The surface that this 93-residue minibinder covered on the Bacillus subtilis endoribonuclease YbeY comprised the face of a β-sheet, an adjoining helix and a long, glutamate-rich loop.

Target sequence: MSLLIDIVDETGSVSEEMLKEVENLLQFAAEREGVQDQAEVSVTIVSNDDIHQINKEYRGKDAPTDVISFALEEEGEGEIEIVGAEMPPVLGDIIISADRTREQAEEYNHSFKRELGFLAVHGFLHLLGYDHMTKEEEEEMFTKQKELLDAYGLKRS

Starting binder: EKKYKATLEKAFEFGGTILEYYRIEFNSEDLKDNILDEEEREELFEAVEELKEEAEAETGLKVSSIAIYRLYAKRNDDGSLSFYAKLRFRLRR

Here is the predicted structure of the unmutated complex.
């Protein structure tokens, strides 16, 4: 019991079993990345129209996207940490487009489950501070995502 | 007179869900340094509950989860400390 995950499907198109698989995958990823016990993350699955609007408002990009992460543990200038109120970190929120997941699953010849898992891990790694601003960072992150998915599959079989 | 000021920093609405992100600033003069005592903790939870009720009344939705994701203080120009909390509500039918 290491990660607190709040997961919701707003589209009604993802089964409860699939949502549980995503939850289990993120638990596995958190354990391998050494995430603090009781750290919290939320995942919301939405339509292309919804994520398009969020992408426009949050990132200034007037286009749909596959996943958006809202990192919540950012220290501001001049902020003084409160002592004696130890709280596990709240990593942030992950928003995933079910529509883009289906499109990308078909495009890459992946199952919907594998693509959804890939996007969930992608968003999660961003909340942990992974970045892909350079080609090297992009390759490192992609490799990490693939390793987590492969390792999770091996442990289940 | 409220003991806090709440600012809605951002909100996203999609499907039947609203995510609301607040910053709460407390006007506590009992915060001697960056240590939170029991009275201040009670004030925090009371403020969160009041804000939750207001959000539910305004949206017609229920708060299904609350995350208090940042607690911090800032030194004011006069040397006193202001206490802040950041939180996120998820509201759904």
């Amino acid at each position: 019991m290491s990660l607190l995950i709040d997961i919701v499907d707003e589209t009604g198109s993802v089964s409860e079993e699939m949502l549980k698989e995503v939850e289990n995958l993120l638990q596995f990823a958190a354990e391998r990345e050494g995430v603090q016990d009781q750290a919290e993350v939320s995942v919301t699955i939405v339509s292309n129209d919804d994520i398009h609007q969020i992408n426009k408002e949050y990132r200034g990009k007037d286009a749909p996207t596959d996943v958006i992460s809202f990192a919540l543990e950012e220290e501001g200038e001049g902020e003084i940490e409160i002592v004696g109120a130890e709280m596990p970190p709240v990593l942030g929120d992950i928003i995933i487009s079910a529509d883009r997941t289906r499109e990308q699953a078909e495009e890459y010849n992946h199952s919907f489950k594998r693509e959804l898992g890939f996007l969930a891990v992608h968003g999660f790694l961003h909340l942990l501070g992974y970045d892909h601003m350079t080609k090297e960072e992009e390759e490192e992150m992609f490799t990490k995502q693939k390793e987590l998915l492969d390792a999770y599959g091996l442990k289940r079989s | 007179e409220k003991k806090y000021k709440a600012t809605l920093e951002k909100a996203f609405e999609f499907g039947g869900t609203i995510l609301e992100y607040y910053r709460i600033e407390f006007n506590s003069e009992d915060l001697k340094d960056n240590i939170l005592d029991e009275e201040e903790r009670e004030e925090l939870f009371e403020a969160v509950e009041e804000l939750k009720e207001e959000a539910e009344a305004e949206t017609g939705l229920k708060v299904s989860s609350i995350a208090i994701y940042r607690l911090y203080a800032k030194r004011n120009d006069d040397g006193s400390l202001s206490f802040y909390a950041k939180l996120r509500f998820r509201l759904r039918r």

All structures were predicted, and the binding outcomes were computed from them rather than measured. Each variant was compared with the parent sequence, meaning the best design up to that point.

The first variant carried Ala67→Val in the binder's third strand, where alanine rested against target Val90. It was predicted to perform on par with the parent sequence. Valine touched the same residue, so its extra bulk apparently added little.

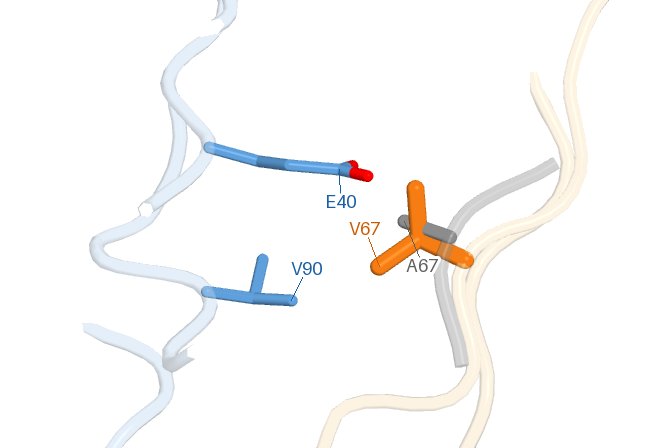
Ala67→Val near target Glu40 and Val90, with the old side chain gray, the new one orange and target residues blue. Here and below, any dashes link polar atoms that lie close in one sampled model; the text follows the consensus of the predictions, so the two can differ.

Leu36→Ala shortened a binder loop residue that formed a backbone-to-backbone hydrogen bond with target Val83. Predicted affinity was essentially unchanged. Alanine only grazed Val83, but binder Leu19 and Arg88 gained contacts with target Asp93 and Glu40, respectively, which may have compensated.

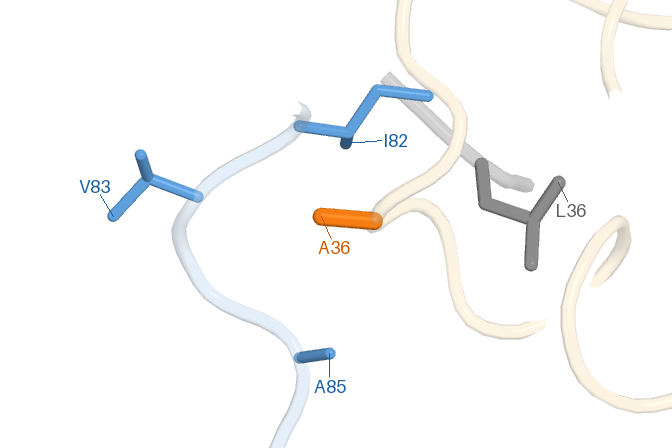
Leu36→Ala near target Ile82, Val83 and Ala85.

Phe14→Asn altered the binder's first strand, where the ring lay against target Thr44, Val46, Asp50 and Ile54. The change probably impaired binding, according to the prediction. Asparagine kept Val46 and Asp50 and reached Glu10, but lost Thr44 and Ile54, while binder Gly15 lost its backbone hydrogen bond to Asp50. A short polar group seemed poorly suited to this largely nonpolar patch.

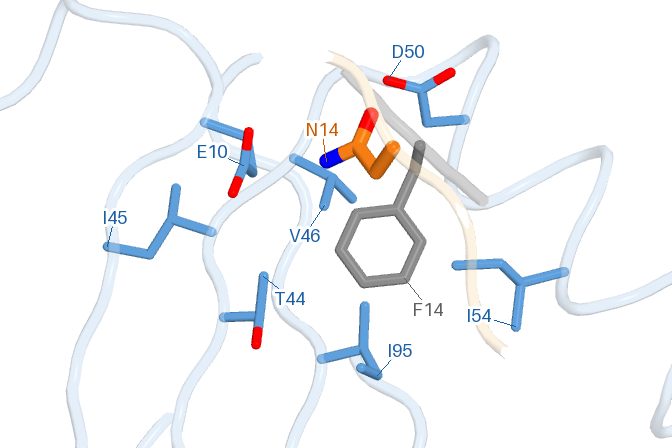
Phe14→Asn with target Glu10, Thr44, Ile45, Val46, Asp50, Ile54 and Ile95.

Phe14→Met replaced the same ring, with its four target partners, by a flexible chain. Modelled engagement with the target likely intensified, and this variant became the parent sequence. Methionine kept all four partners and added target Ile95, suggesting that it could follow the surface farther than a rigid ring.

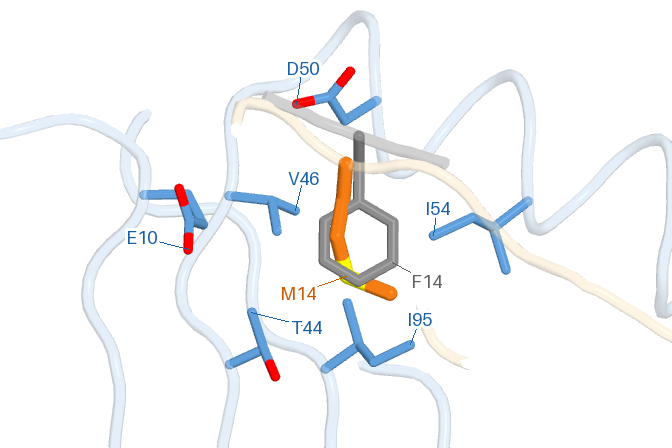
Phe14→Met with target Glu10, Thr44, Val46, Asp50, Ile54 and Ile95.

Leu81→Val and Arg88→Gln came together in the binder's fourth strand. Leucine had scarcely reached target Ile80, whereas arginine hydrogen-bonded to target Ser42 and formed a salt bridge with Asp93. This sequence was predicted to bind far more loosely. Valine made no stable target contact, and glutamine offered only a hydrogen bond to Asp93. Losing the charge pair was a plausible cause, though neither change was tested alone.

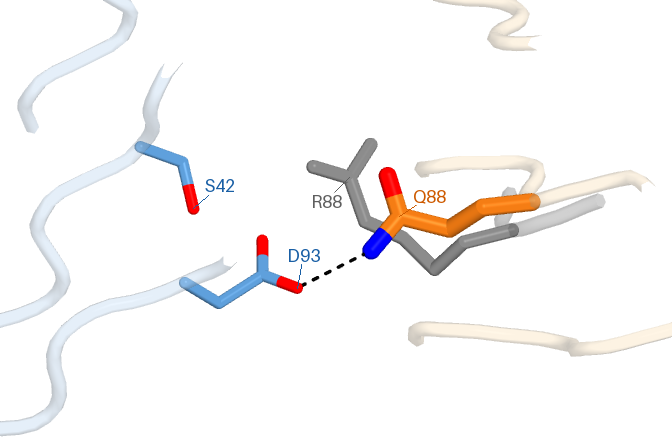
Arg88→Gln with target Ser42 and Asp93.

Ile35→Met changed a binder loop residue that only brushed target Val83. The model indicated impaired binding. Methionine packed against Val83 and Gly84, but its binder neighbors Asn34 and Leu36 lost hydrogen bonds to the backbones of target Glu81 and Val83, respectively. The new packing may have come at the cost of alignment between the loops.

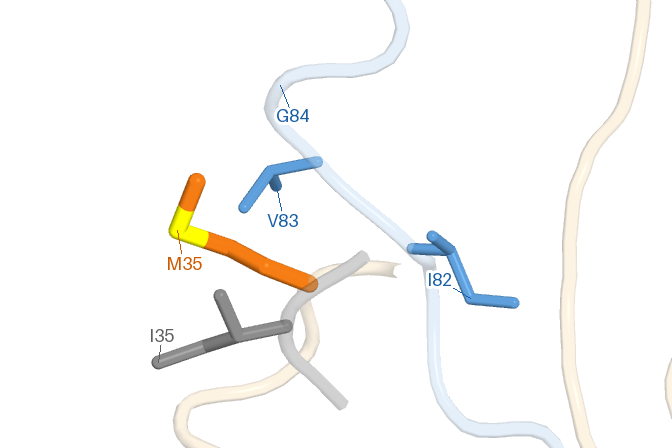
Ile35→Met beside target Ile82, Val83 and Gly84.

Met14→Ile put a branched side chain where methionine touched target Thr44, Val46, Asp50, Ile54 and Ile95. The variant was predicted to perform far worse than the parent sequence. Isoleucine kept all but Asp50, while binder Phe12 slipped off target Ile54 and binder Thr17 stopped packing on target Glu10. Branching next to the backbone may have disturbed the strand's fit, so hydrophobicity alone seemed insufficient.

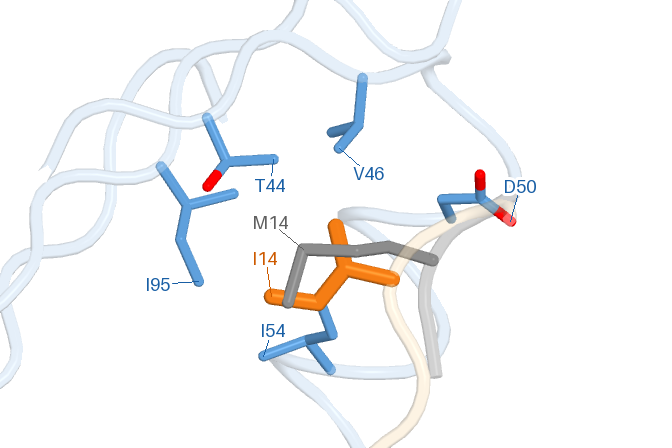
Met14→Ile with target Thr44, Val46, Asp50, Ile54 and Ile95.

Tyr72→Phe removed the hydroxyl from a ring in the binder's third strand that lay against target Glu79. The binder showed a predicted gain in affinity and became the parent sequence. Phenylalanine still packed on Glu79, and elsewhere binder Leu19 gained target Asp93 while binder Phe45 lost target Met87. These contacts did not clearly explain the gain.

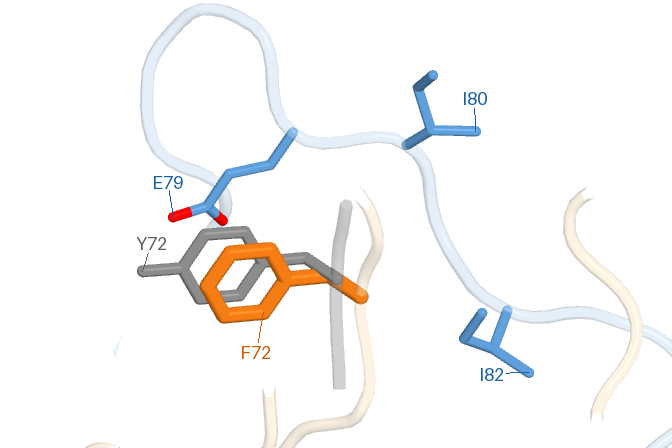
Tyr72→Phe near target Glu79, Ile80 and Ile82.

Lys74→Arg exchanged one basic residue for another in the same strand, where lysine touched target Gly78. It probably made no difference to modelled binding. Arginine kept that contact and hydrogen-bonded to the backbone of target Glu77, a bond perhaps worth little on a flexible loop.

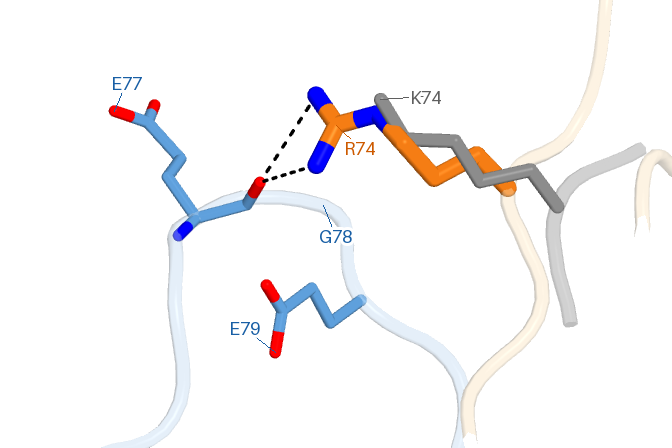
Lys74→Arg beside target Glu77, Gly78 and Glu79.

Lys10→Met and Ser65→Arg were introduced together. The lysine, in the binder's first strand, had made only slight contact with target Tyr58, and the serine, in the third, hydrogen-bonded to target Asp6. Predicted engagement likely strengthened, and both changes entered the parent sequence. Met10 packed on Tyr58, while Arg65 lay against Asp6 and formed a salt bridge with target Glu40, as did binder Arg88. Either nonpolar packing or charge pairing could have been responsible.

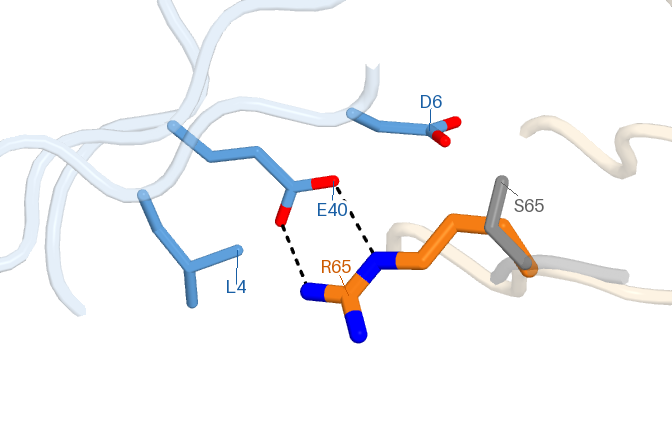
Ser65→Arg with target Leu4, Asp6 and Glu40.

Gly16→Met added a side chain to a binder loop residue whose backbone hydrogen-bonded to target Glu10. This sequence was expected to bind more loosely. That bond survived and binder Thr17 gained one to Glu10, but binder Gly15 lost its bond to target Asp50. The turn may have needed glycine's conformational freedom.

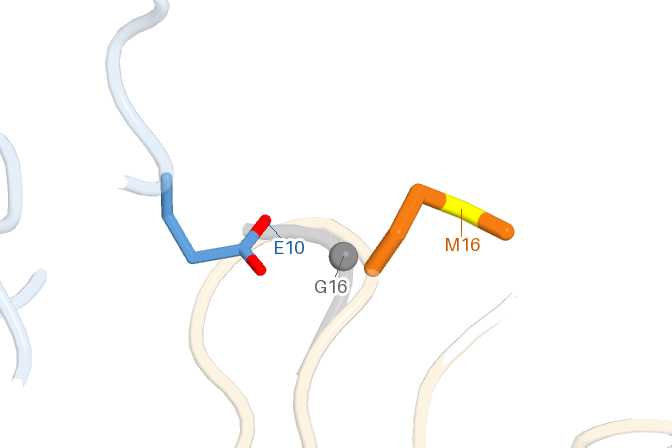
Gly16→Met beside target Glu10.

Phe12→Tyr added a hydroxyl to a ring in the binder's first strand that nestled against target Ile54, Tyr58 and Phe70. Computed binding was impaired. Tyrosine lost Ile54, binder Arg88 lost its hydrogen bond to target Ser42, and binder Arg92 lost its salt bridge to target Glu10. The hydroxyl may have fitted poorly in this hydrophobic cluster, shifting the binder.

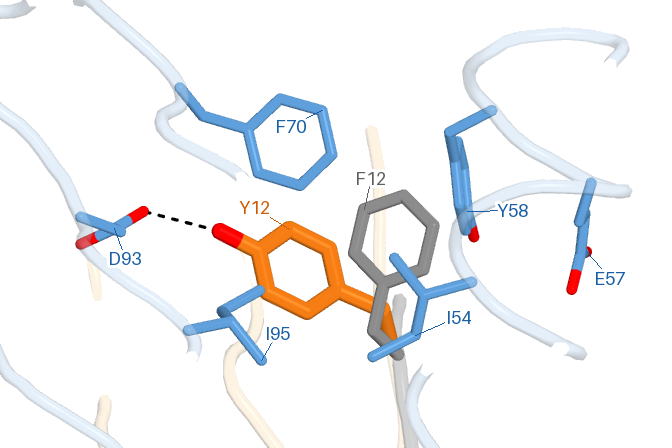
Phe12→Tyr with target Ile54, Glu57, Tyr58, Phe70, Asp93 and Ile95.

Phe83→Leu trimmed a residue in the binder's fourth strand that packed against target Ile82. The variant was predicted to perform about as well as the parent sequence. Leucine preserved the contact, suggesting that an aromatic ring was unnecessary.

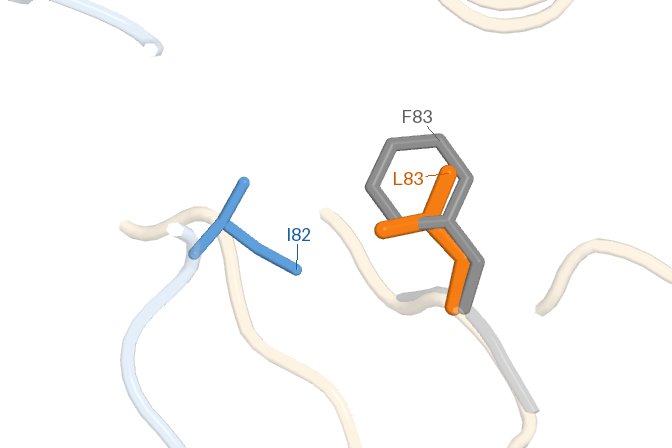
Phe83→Leu against target Ile82.

Lys74→Arg returned alongside Lys86→Arg in the binder's fourth strand. Lys74 now only skimmed target Glu77, Gly78 and Glu79, and Lys86 had no lasting target contact. The binder showed no appreciable change in predicted affinity. Arg74 again bonded to the Glu77 backbone and Arg86 formed a salt bridge with Glu79, but competition from water may have offset both.

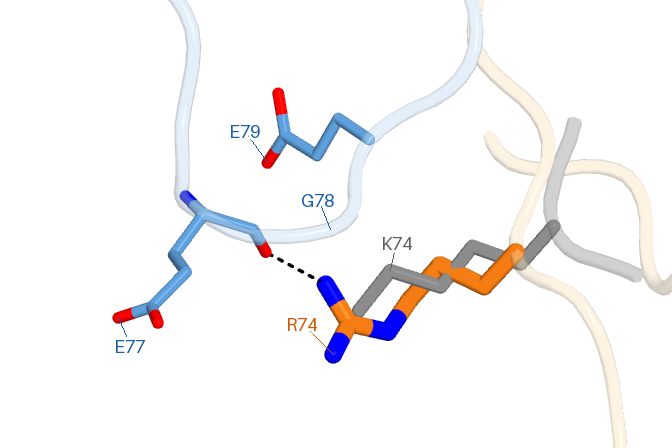
Lys74→Arg near target Glu77, Gly78 and Glu79.

Phe72→Tyr restored the hydroxyl on the binder ring lying against target Glu79. It probably left modelled binding unchanged, and phenylalanine was retained. Tyrosine made the same contact, so the earlier advantage of phenylalanine may have been fragile or dependent on the surrounding sequence.

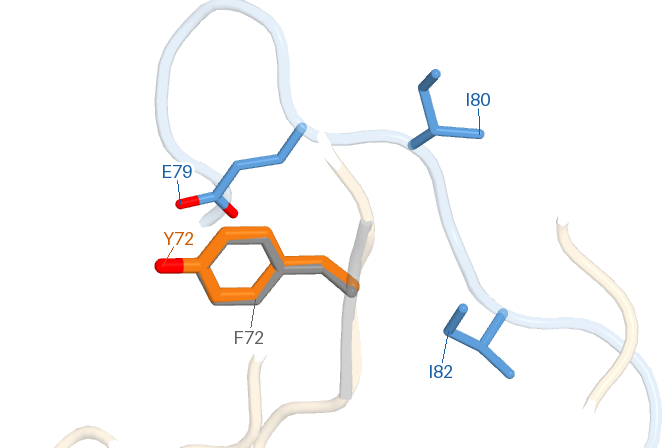
Phe72→Tyr near target Glu79, Ile80 and Ile82.

The best design overall carried Lys10→Met, Phe14→Met, Ser65→Arg and Tyr72→Phe. It was predicted to bind far better than the starting binder, with a confidently modelled interface.

Final binder: EKKYKATLEMAFEMGGTILEYYRIEFNSEDLKDNILDEEEREELFEAVEELKEEAEAETGLKVSRIAIYRLFAKRNDDGSLSFYAKLRFRLRR

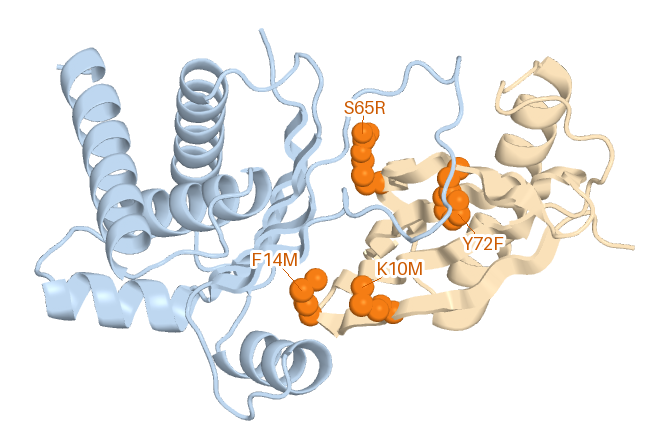
The final complex, with the target pale blue, the binder pale orange and the side chains that differ from the start as orange spheres.

On this target, the predictions favored nonpolar side chains where the sheet met the helix: methionine at binder position 14, reaching target Val46, Ile54 and Ile95, and phenylalanine at 12, against target Ile54, Tyr58 and Phe70. They also favored Met10 and Arg65, tested only as a pair. Binder arginines at 65, 88, 90 and 92 complemented the target's acidic Asp6, Glu10, Glu40 and Asp93. Backbone hydrogen bonds from binder Gly15 and Gly16 held target Asp50 and Glu10, while those from binder Asn34, Leu36 and Ala73 secured the long loop, with binder Leu71 and a nonpolar residue at 83 covering target Ile82.

The predictions disfavored asparagine or isoleucine at binder position 14, tyrosine at 12, methionine at 16 or 35, and the combination of Val81 with Gln88. Extra polar contacts to the target's acidic loop brought no predicted benefit.